Tuning a minibinder against a bacterial DUF1810 protein

The target is a bacterial DUF1810 domain-containing protein.

Target sequence: MSTDRFLTAQAKPHAGYATALRELRAGEKVSHWIWYIFPQLAGMGRSDVAIRFALDDADEAREYLAEPTLRARLTEAVATVHTQMQPPRSIPLRTLMGGGIDAMKLVSSLTLFEYVSRGNPDCSTLLAHAEAVLAVATVQGYPRCAFTLAALARG

Starting minibinder: QSSSERERLLFLLNLIFIQLFMAFEDEYEEDEDDDDDYSKGKSKRSQALFEFYEEIYQQIYQAILQQ

The predicted pose of the binder on its target:
Amino acid sequence: MSTDRFLTAQAKPHAGYATALRELRAGEKVSHWIWYIFPQLAGMGRSDVAIRFALDDADEAREYLAEPTLRARLTEAVATVHTQMQPPRSIPLRTLMGGGIDAMKLVSSLTLFEYVSRGNPDCSTLLAHAEAVLAVATVQGYPRCAFTLAALARG
Amino acid sequence: QSSSERERLLFLLNLIFIQLFMAFEDEYEEDEDDDDDYSKGKSKRSQALFEFYEEIYQQIYQAILQQ
């Protein structure tokens, strides 16, 4: 798996990482950046873009987090999501993500990255943020992704 | 209702909802070469239908969660 495709997509002047972070800080995702900002395990999406940015397994998710820029960006993005969901903004996840489809994708991504972050000291901050977001999301009707959990249980 | 049974129901409900999610597909990048207005109209109808089913799913989810 090559992490270059994520870095390239995140560098775009439109719908790149800076755009994603700005929209999350403003309180609502508007542009189409979910697949390469919050990557998901393969098999969740069927579109060409979903397949292009899918991670095949836990080892590919670990490779993603081994790249320091991608790790730092995901950590910052997840922290931003958590902040927006807390007082004083208290934005529901569904609203913040611009709909239930992308709320589901976010939770699917965090289910995967929570799993692969355990036991990696470079990911302790990311893990804490992912756990915090997933706790609030669960109360809001977006529990950990059963598809991802089942796939990870198989190895 | 036991905690174990509630957890099983929520897990199965999430699996069902994931199948619904997969039926309503990912969004494309805005720079895709797709000039078919029919595709845009179909996408909006599919989104509305997903939101209708999502509301039903959320009502069931919250009812189970509160048991």

Every structure and outcome described here is a computational prediction about the binding interface, and none has been measured.

What happens when the binder takes the swaps I18M/E27D? In its first helix, I18 rests against the target's M44, C145, A146 and F147, while E27 has no regular partner. Predicted binding stays about level, so the starting design remains the running best. The new M18 reaches the target's M104 instead, and D27 remains unengaged. Binder M22 picks up target K105, but F17 and F21 give up some packing, so the changes may simply cancel.

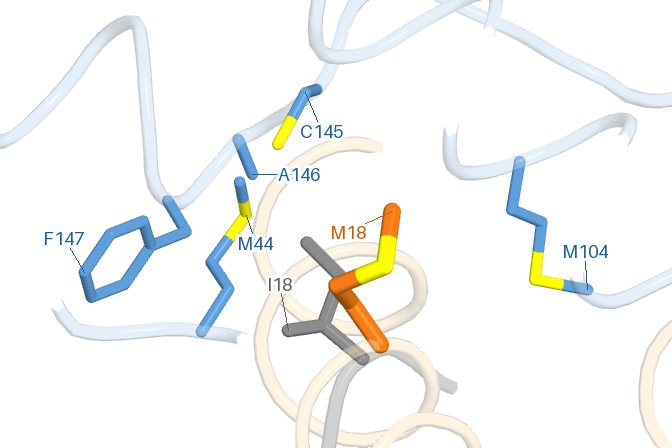
The I18M swap, with the old side chain in gray, the new one in orange, and target residues M44, M104, C145, A146 and F147 in blue. These views use one predicted model apiece and draw its polar contacts as dashes; the text counts only contacts that most of the models share.

Does shortening an acidic side chain with E29D matter? Binder E29, near the end of the first helix, lies against the target's W35. The swap is a predicted gain, and this mutant becomes the running best. D29 hydrogen bonds to target W35 and S47, packs against both and V49, and forms a salt bridge with K105. Binder E25 also gains a hydrogen bond to S47. Aspartate is one carbon shorter than glutamate, which seems to put the same charge where these polar partners can reach it.

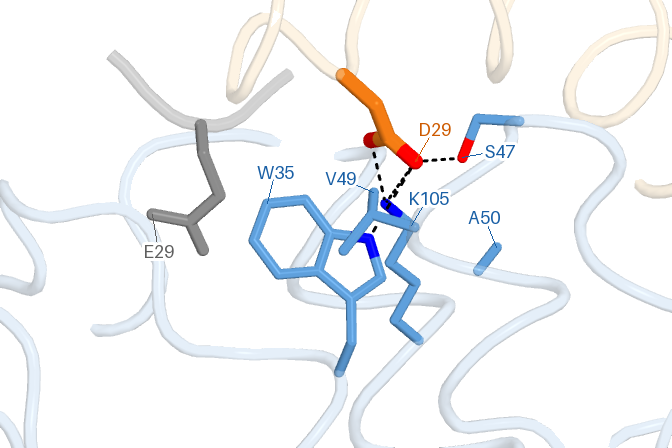
E29D among target W35, S47, V49 and K105, with the old binder laid onto the new pose.

What about adding a positive charge with Q47K? Binder Q47 sits in the second helix and makes no lasting contact with the target. The prediction is essentially unchanged, and the swap is left behind. K47 only grazes target G98, while binder M22 loses touch with target F147. The lysine apparently finds nothing to pair with.

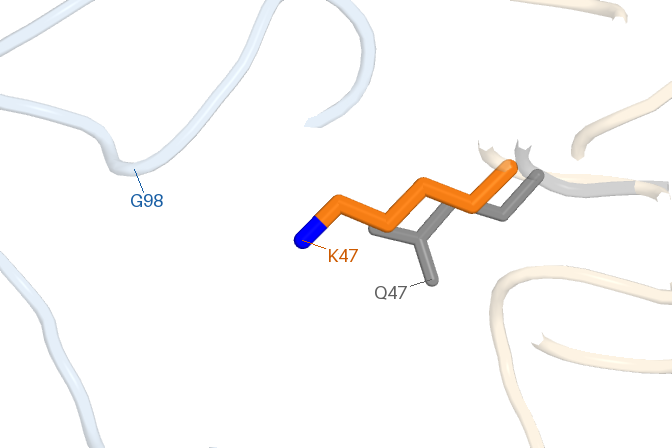
Q47K beside target G98.

How does the binder respond to F21L? The ring of F21, in the first helix, meets the target's M44, I101, M104 and K105. This swap is predicted to weaken binding and is dropped. L21 holds on to I101 and M104 but no longer reaches M44 or K105. Binder E25 and D29 also lose some packing, although D26 gains a salt bridge to target R46. Leucine is hydrophobic too, but probably too short to span this patch.

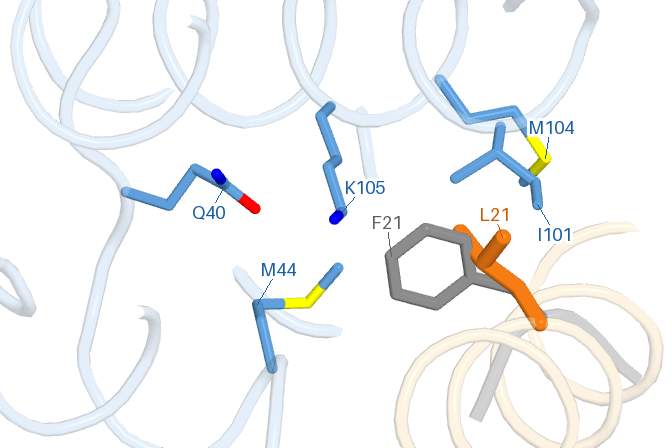
F21L with target Q40, M44, I101, M104 and K105.

And if that same ring gives way to methionine, in F21M? The modelled complex is about as stable as the running best, which keeps F21. Like leucine, M21 contacts only target I101 and M104, so those contacts alone cannot explain the difference. Methionine's flexibility may let other residues compensate: binder F11, N14 and I18 gain packing against target L149, A146 and M104, respectively, even as E25 loses hydrogen bonds.

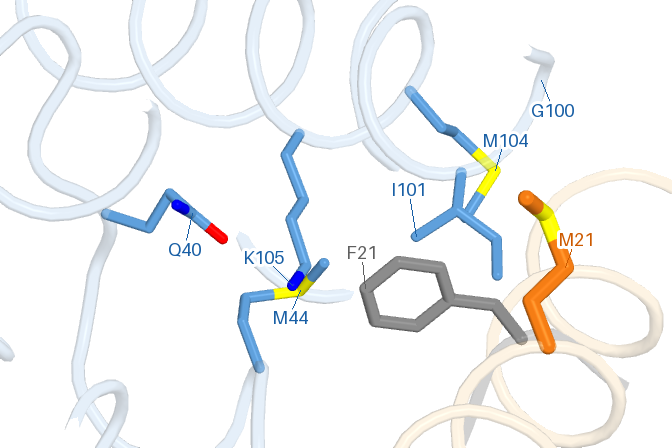
F21M with target residues including M44, I101, M104 and K105.

What comes of pairing a loop swap with a helix swap in E32L/L65Y? Binder E32, in the loop, has no consistent partner, and L65, late in the second helix, touches target V139. The pair is predicted to stabilize the complex, and both swaps join E29D in the running best. Y65 covers target T138 as well as V139, and binder F11 and N14 gain packing against target L149 and A146. L32 makes no firm contact in this model. The broader tyrosine ring is a plausible cause, but neither swap is tested alone.

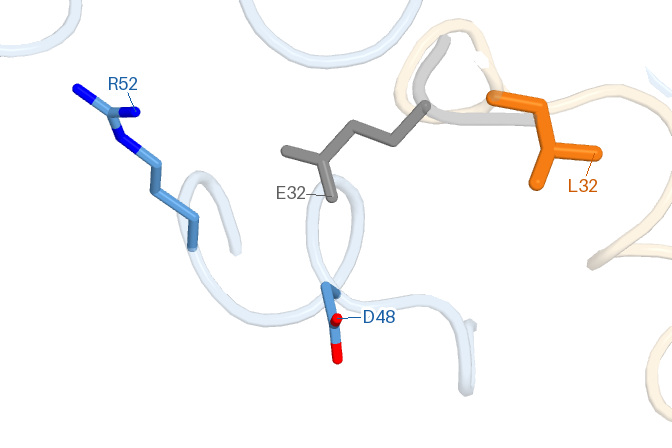
E32L with target D48 and R52.

How does I18L/F21L/Y38E fare? Binder I18 and F21 share the hydrophobic patch around target M44, while Y38, in the second helix, stays out of the interface. The result is a predicted loss, and none of the swaps is kept. L18 touches target M104 and F147, L21 touches I101 and M104, and E38 finds no partner. Neither leucine reaches M44, and binder E25 loses its hydrogen bonds to target S47. Since F21L is unfavorable alone, it probably contributes here.

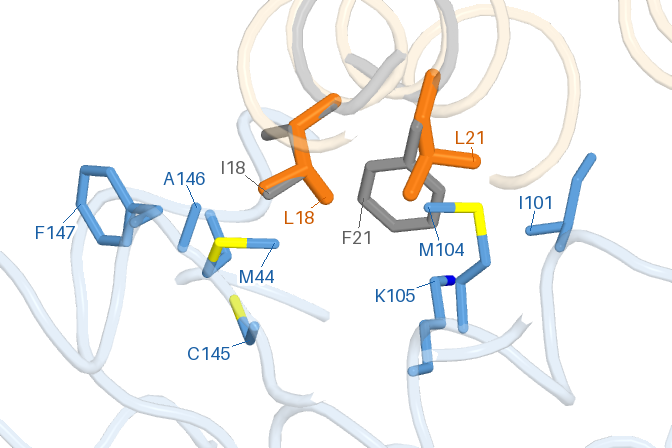
I18L/F21L with target residues including M44, I101, M104 and F147.

What if the binder sheds negative charge through E25L/E54Q? E25, in the first helix, hydrogen bonds to the target loop at R46 and S47 and forms a salt bridge with K105. Binder E54, in the second, pairs with target R94 and hydrogen bonds to Y142. The mutant is predicted to weaken binding sharply and is discarded. The binder shifts, leaving L25 against target M44 and G45, and Q54 against G141 and Y142 with a hydrogen bond to the Q140 backbone. These contacts appear to be poor substitutes for charged anchors, though the swaps' effects cannot be separated.

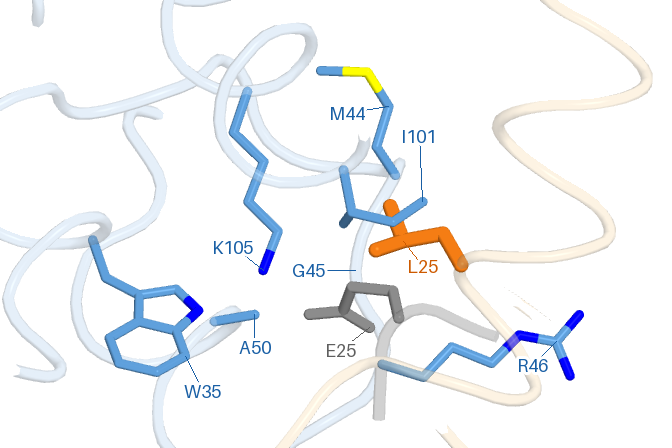
E25L with target residues including M44, G45, R46 and K105.

What do lysines do in the first helix, as M22K/E25K? Binder M22 lies against target M44 and F147, and E25 links the target's G45 to S47 loop with K105. A large predicted loss follows, so the running best stands. The mutant cannot be placed reliably on the target, leaving its contacts unknown. Putting a charge on a hydrophobic patch and reversing another beside K105 could both be costly.

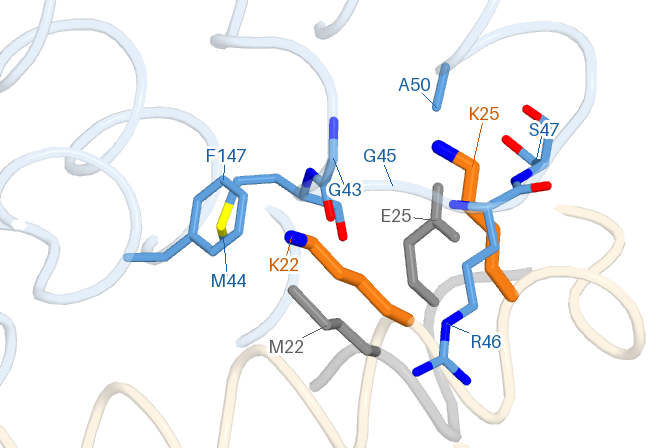
M22K/E25K laid onto the earlier design's pose, near target M44, R46, S47 and F147.

Where does I18L/D26P/R45A lead? Binder I18 sits against target M44 and C145 through F147, D26 brushes R46 and S47 from later in the first helix, and binder R45, in the second, has no stable contact. Together the swaps are predicted to destabilize the complex and are set aside. L18 meets target M104 and F147, while P26 and A45 engage nothing consistently. Binder F21, M22 and E25 all lose some packing, suggesting a less snug first helix.

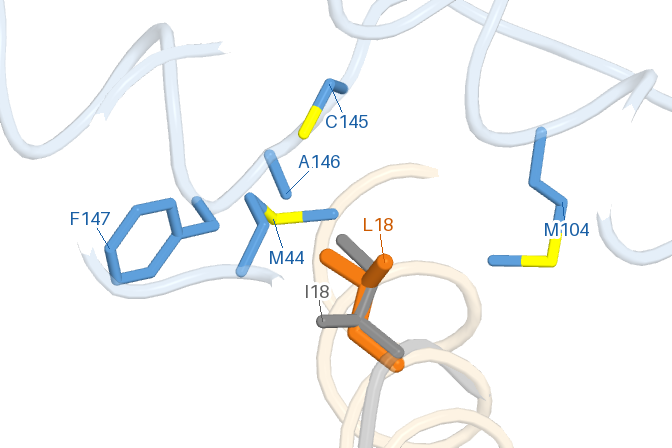
I18L with target M44, M104, C145, A146 and F147.

What about the related combination I18L/D26P/E51N? Binder I18 and D26 start from those same contacts, and E51, in the second helix, only skims target R94. This mutant is predicted to strengthen binding, and all its swaps enter the running best. N51 hydrogen bonds to R94, L18 settles against target M44 and F147, and P26 lightly touches R46 and S47. Binder N14 trades the backbone of target A146 for that of R144, F17 gains target Y142 and Y28 gains target D102, while binder F11 loses packing. The contrast with the previous mutant points toward N51, but this one also keeps binder R45, so the credit is uncertain.

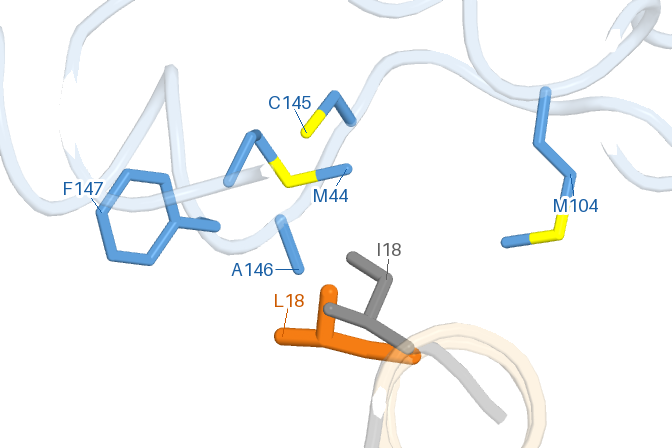
I18L in this combination, with target M44, M104, C145, A146 and F147.

How does N51E/E54D play out? Binder N51 hydrogen bonds to target R94, and E54 engages both R94 and Y142. The predicted loss is large, and neither swap survives. E51 makes only glancing contact with target R94 and G98 through G100. D54 preserves the salt bridge and hydrogen bond, yet the binder moves, and its E25 loses a bond to the backbone of target S47. Perhaps the shorter acid pulls the binder out of position to reach its partners, though losing N51 may matter too.

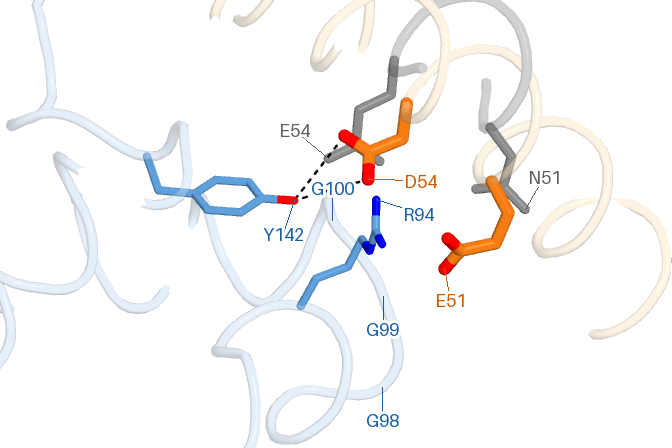
N51E/E54D with target R94, G98, G99, G100 and Y142.

What is the effect of L15V/F17V/F24Y, all in the first helix? Binder F17 leans on target M104 and Y142, whereas L15 and F24 just reach target A146 and I101, respectively. The mutant is predicted to destabilize the complex severely and is not kept. No trustworthy arrangement emerges, so contacts cannot explain why. Valine is small and a poor helix former, so lost packing and a less stable helix are both possible.

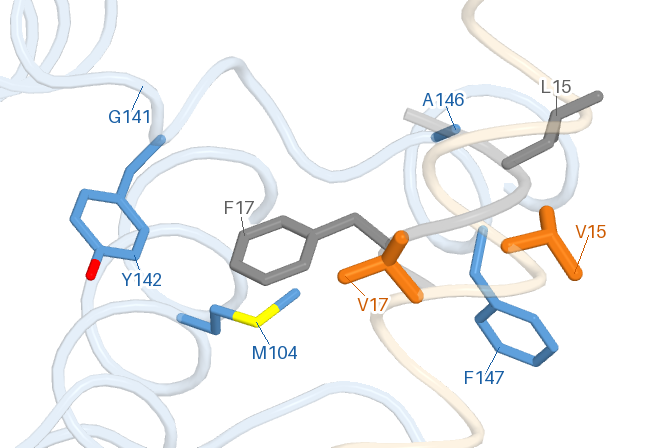
L15V/F17V with target M104, G141, Y142, A146 and F147.

Does a new acid, A23D, make a difference? Binder A23 is in the first helix, with no regular target partner. The swap brings a predicted loss, so alanine stays. D23 does form a salt bridge with target R46, but binder L18 loses target M44, F17 loses target Y142, and N14 returns from target R144 to A146. The new charge pair seems to come at the expense of the fit farther along the helix.

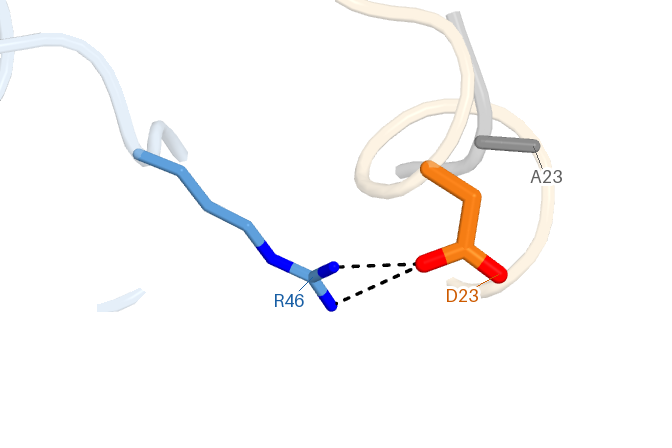
A23D beside target R46.

What happens with D33F/Y53H? Neither binder D33, in the loop, nor Y53, in the second helix, keeps up a contact with the target. The swaps are predicted to weaken binding greatly, and both are dropped. The mutant has no dependable placement, and the original contacts offer no explanation. One possibility is that these residues help the binder hold its own shape.

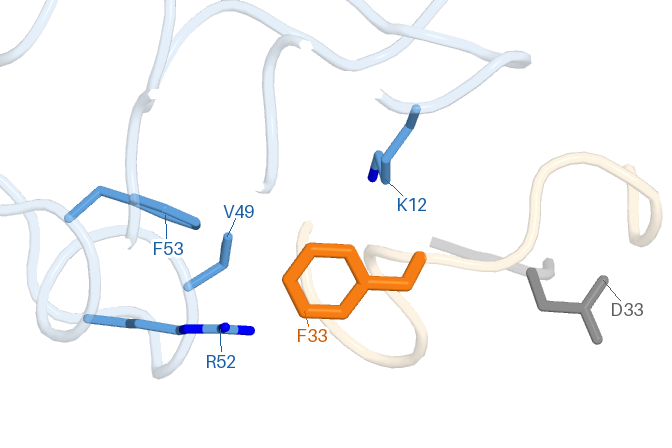
D33F laid onto the earlier design's pose, with target K12, V49, R52 and F53.

How does a large aromatic ring behave in N51W? The binder's asparagine here hydrogen bonds to target R94. Replacing it is predicted to destabilize the complex, so N51 remains. W51 hardly meets R94, and binder E25 loses its bond to the backbone of target S47, despite added packing around target A146. Like glutamate at this position, tryptophan fails to engage R94 closely, which suggests that the small amide's hydrogen bond is useful.

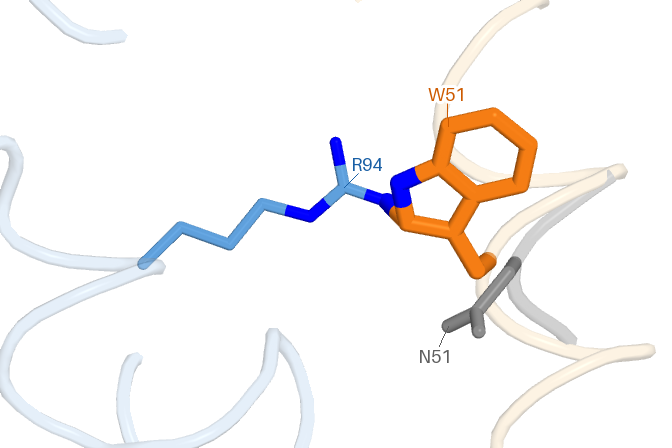
N51W beside target R94.

And tryptophan in the first helix, with M22W? In the running best, binder M22 rests on target M44. There is no clear predicted gain or loss, and methionine is retained. W22 hydrogen bonds to the M44 backbone and lies against target R46 and F147, while binder L18 adds target A146. The site appears to have room for a bulky side chain, with the new contacts roughly replacing the old.

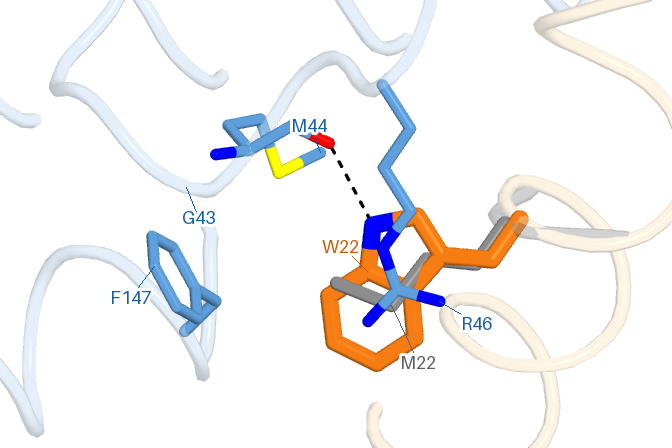
M22W with target G43, M44, R46 and F147.

What if that methionine against target M44 becomes small and polar, through M22N? This is a large predicted loss, and the running best is unchanged. The mutant's position on the target is too uncertain to read contacts from. Since methionine and tryptophan fare alike, while asparagine and the earlier lysine-containing mutant fare badly, binder position 22 probably needs a sizeable hydrophobic side chain.

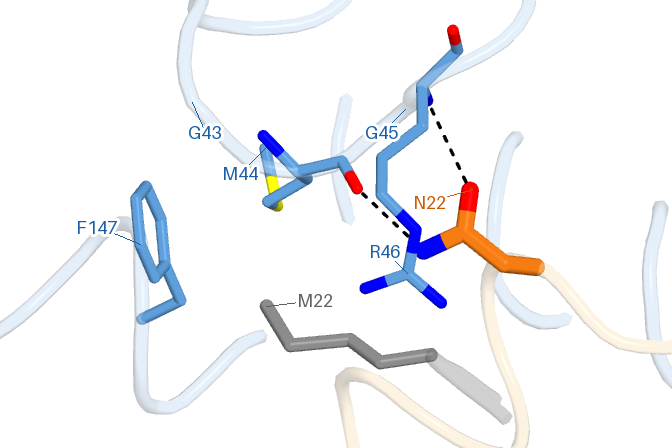
M22N with target G43, M44, G45, R46 and F147.

The best design overall carries I18L/D26P/E29D/E32L/E51N/L65Y, a large predicted gain over the start, and its interface is modelled with confidence.

Final minibinder: QSSSERERLLFLLNLIFLQLFMAFEPEYDEDLDDDDDYSKGKSKRSQALFNFYEEIYQQIYQAIYQQ

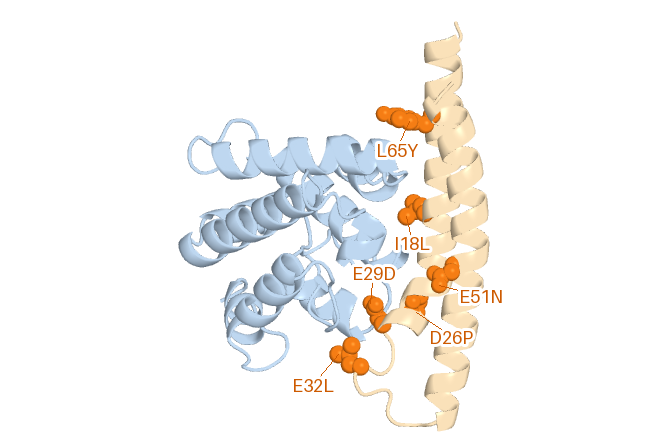
The whole final complex, with the target in pale blue, the binder in pale orange, and side chains that differ from the start as orange spheres.

The predictions favor a binder whose first helix lays hydrophobic side chains across the target's M44, I101, M104 and F147. Binder F17, L18, F21 and M22 do this job. Position 21 accepts phenylalanine or methionine more readily than leucine, and position 22 accepts methionine or tryptophan. Beside this patch, acids are favored: binder E25 holds the target loop at R46 and S47, and the short D29 links target W35, S47 and K105. E29D is the only gain traced to a single swap.

On the second helix, the predictions favor a small amide at binder position 51 and a full-length glutamate at 54, both facing target R94. Binder Q58, Y61 and Q62 hydrogen bond to the target backbone between T138 and G141, with Y65 packed alongside. In the final model, binder Y28 also meets target I101 and D102, and L32 rests on target H32 and W35.

The predictions argue against polar side chains at binder position 22 and tryptophan at 51, and for caution in replacing E25, E54 or F17, each changed only alongside other swaps. They also disfavor trading established packing for a new salt bridge, as A23D does, or assuming that a residue with no target contact is free to change.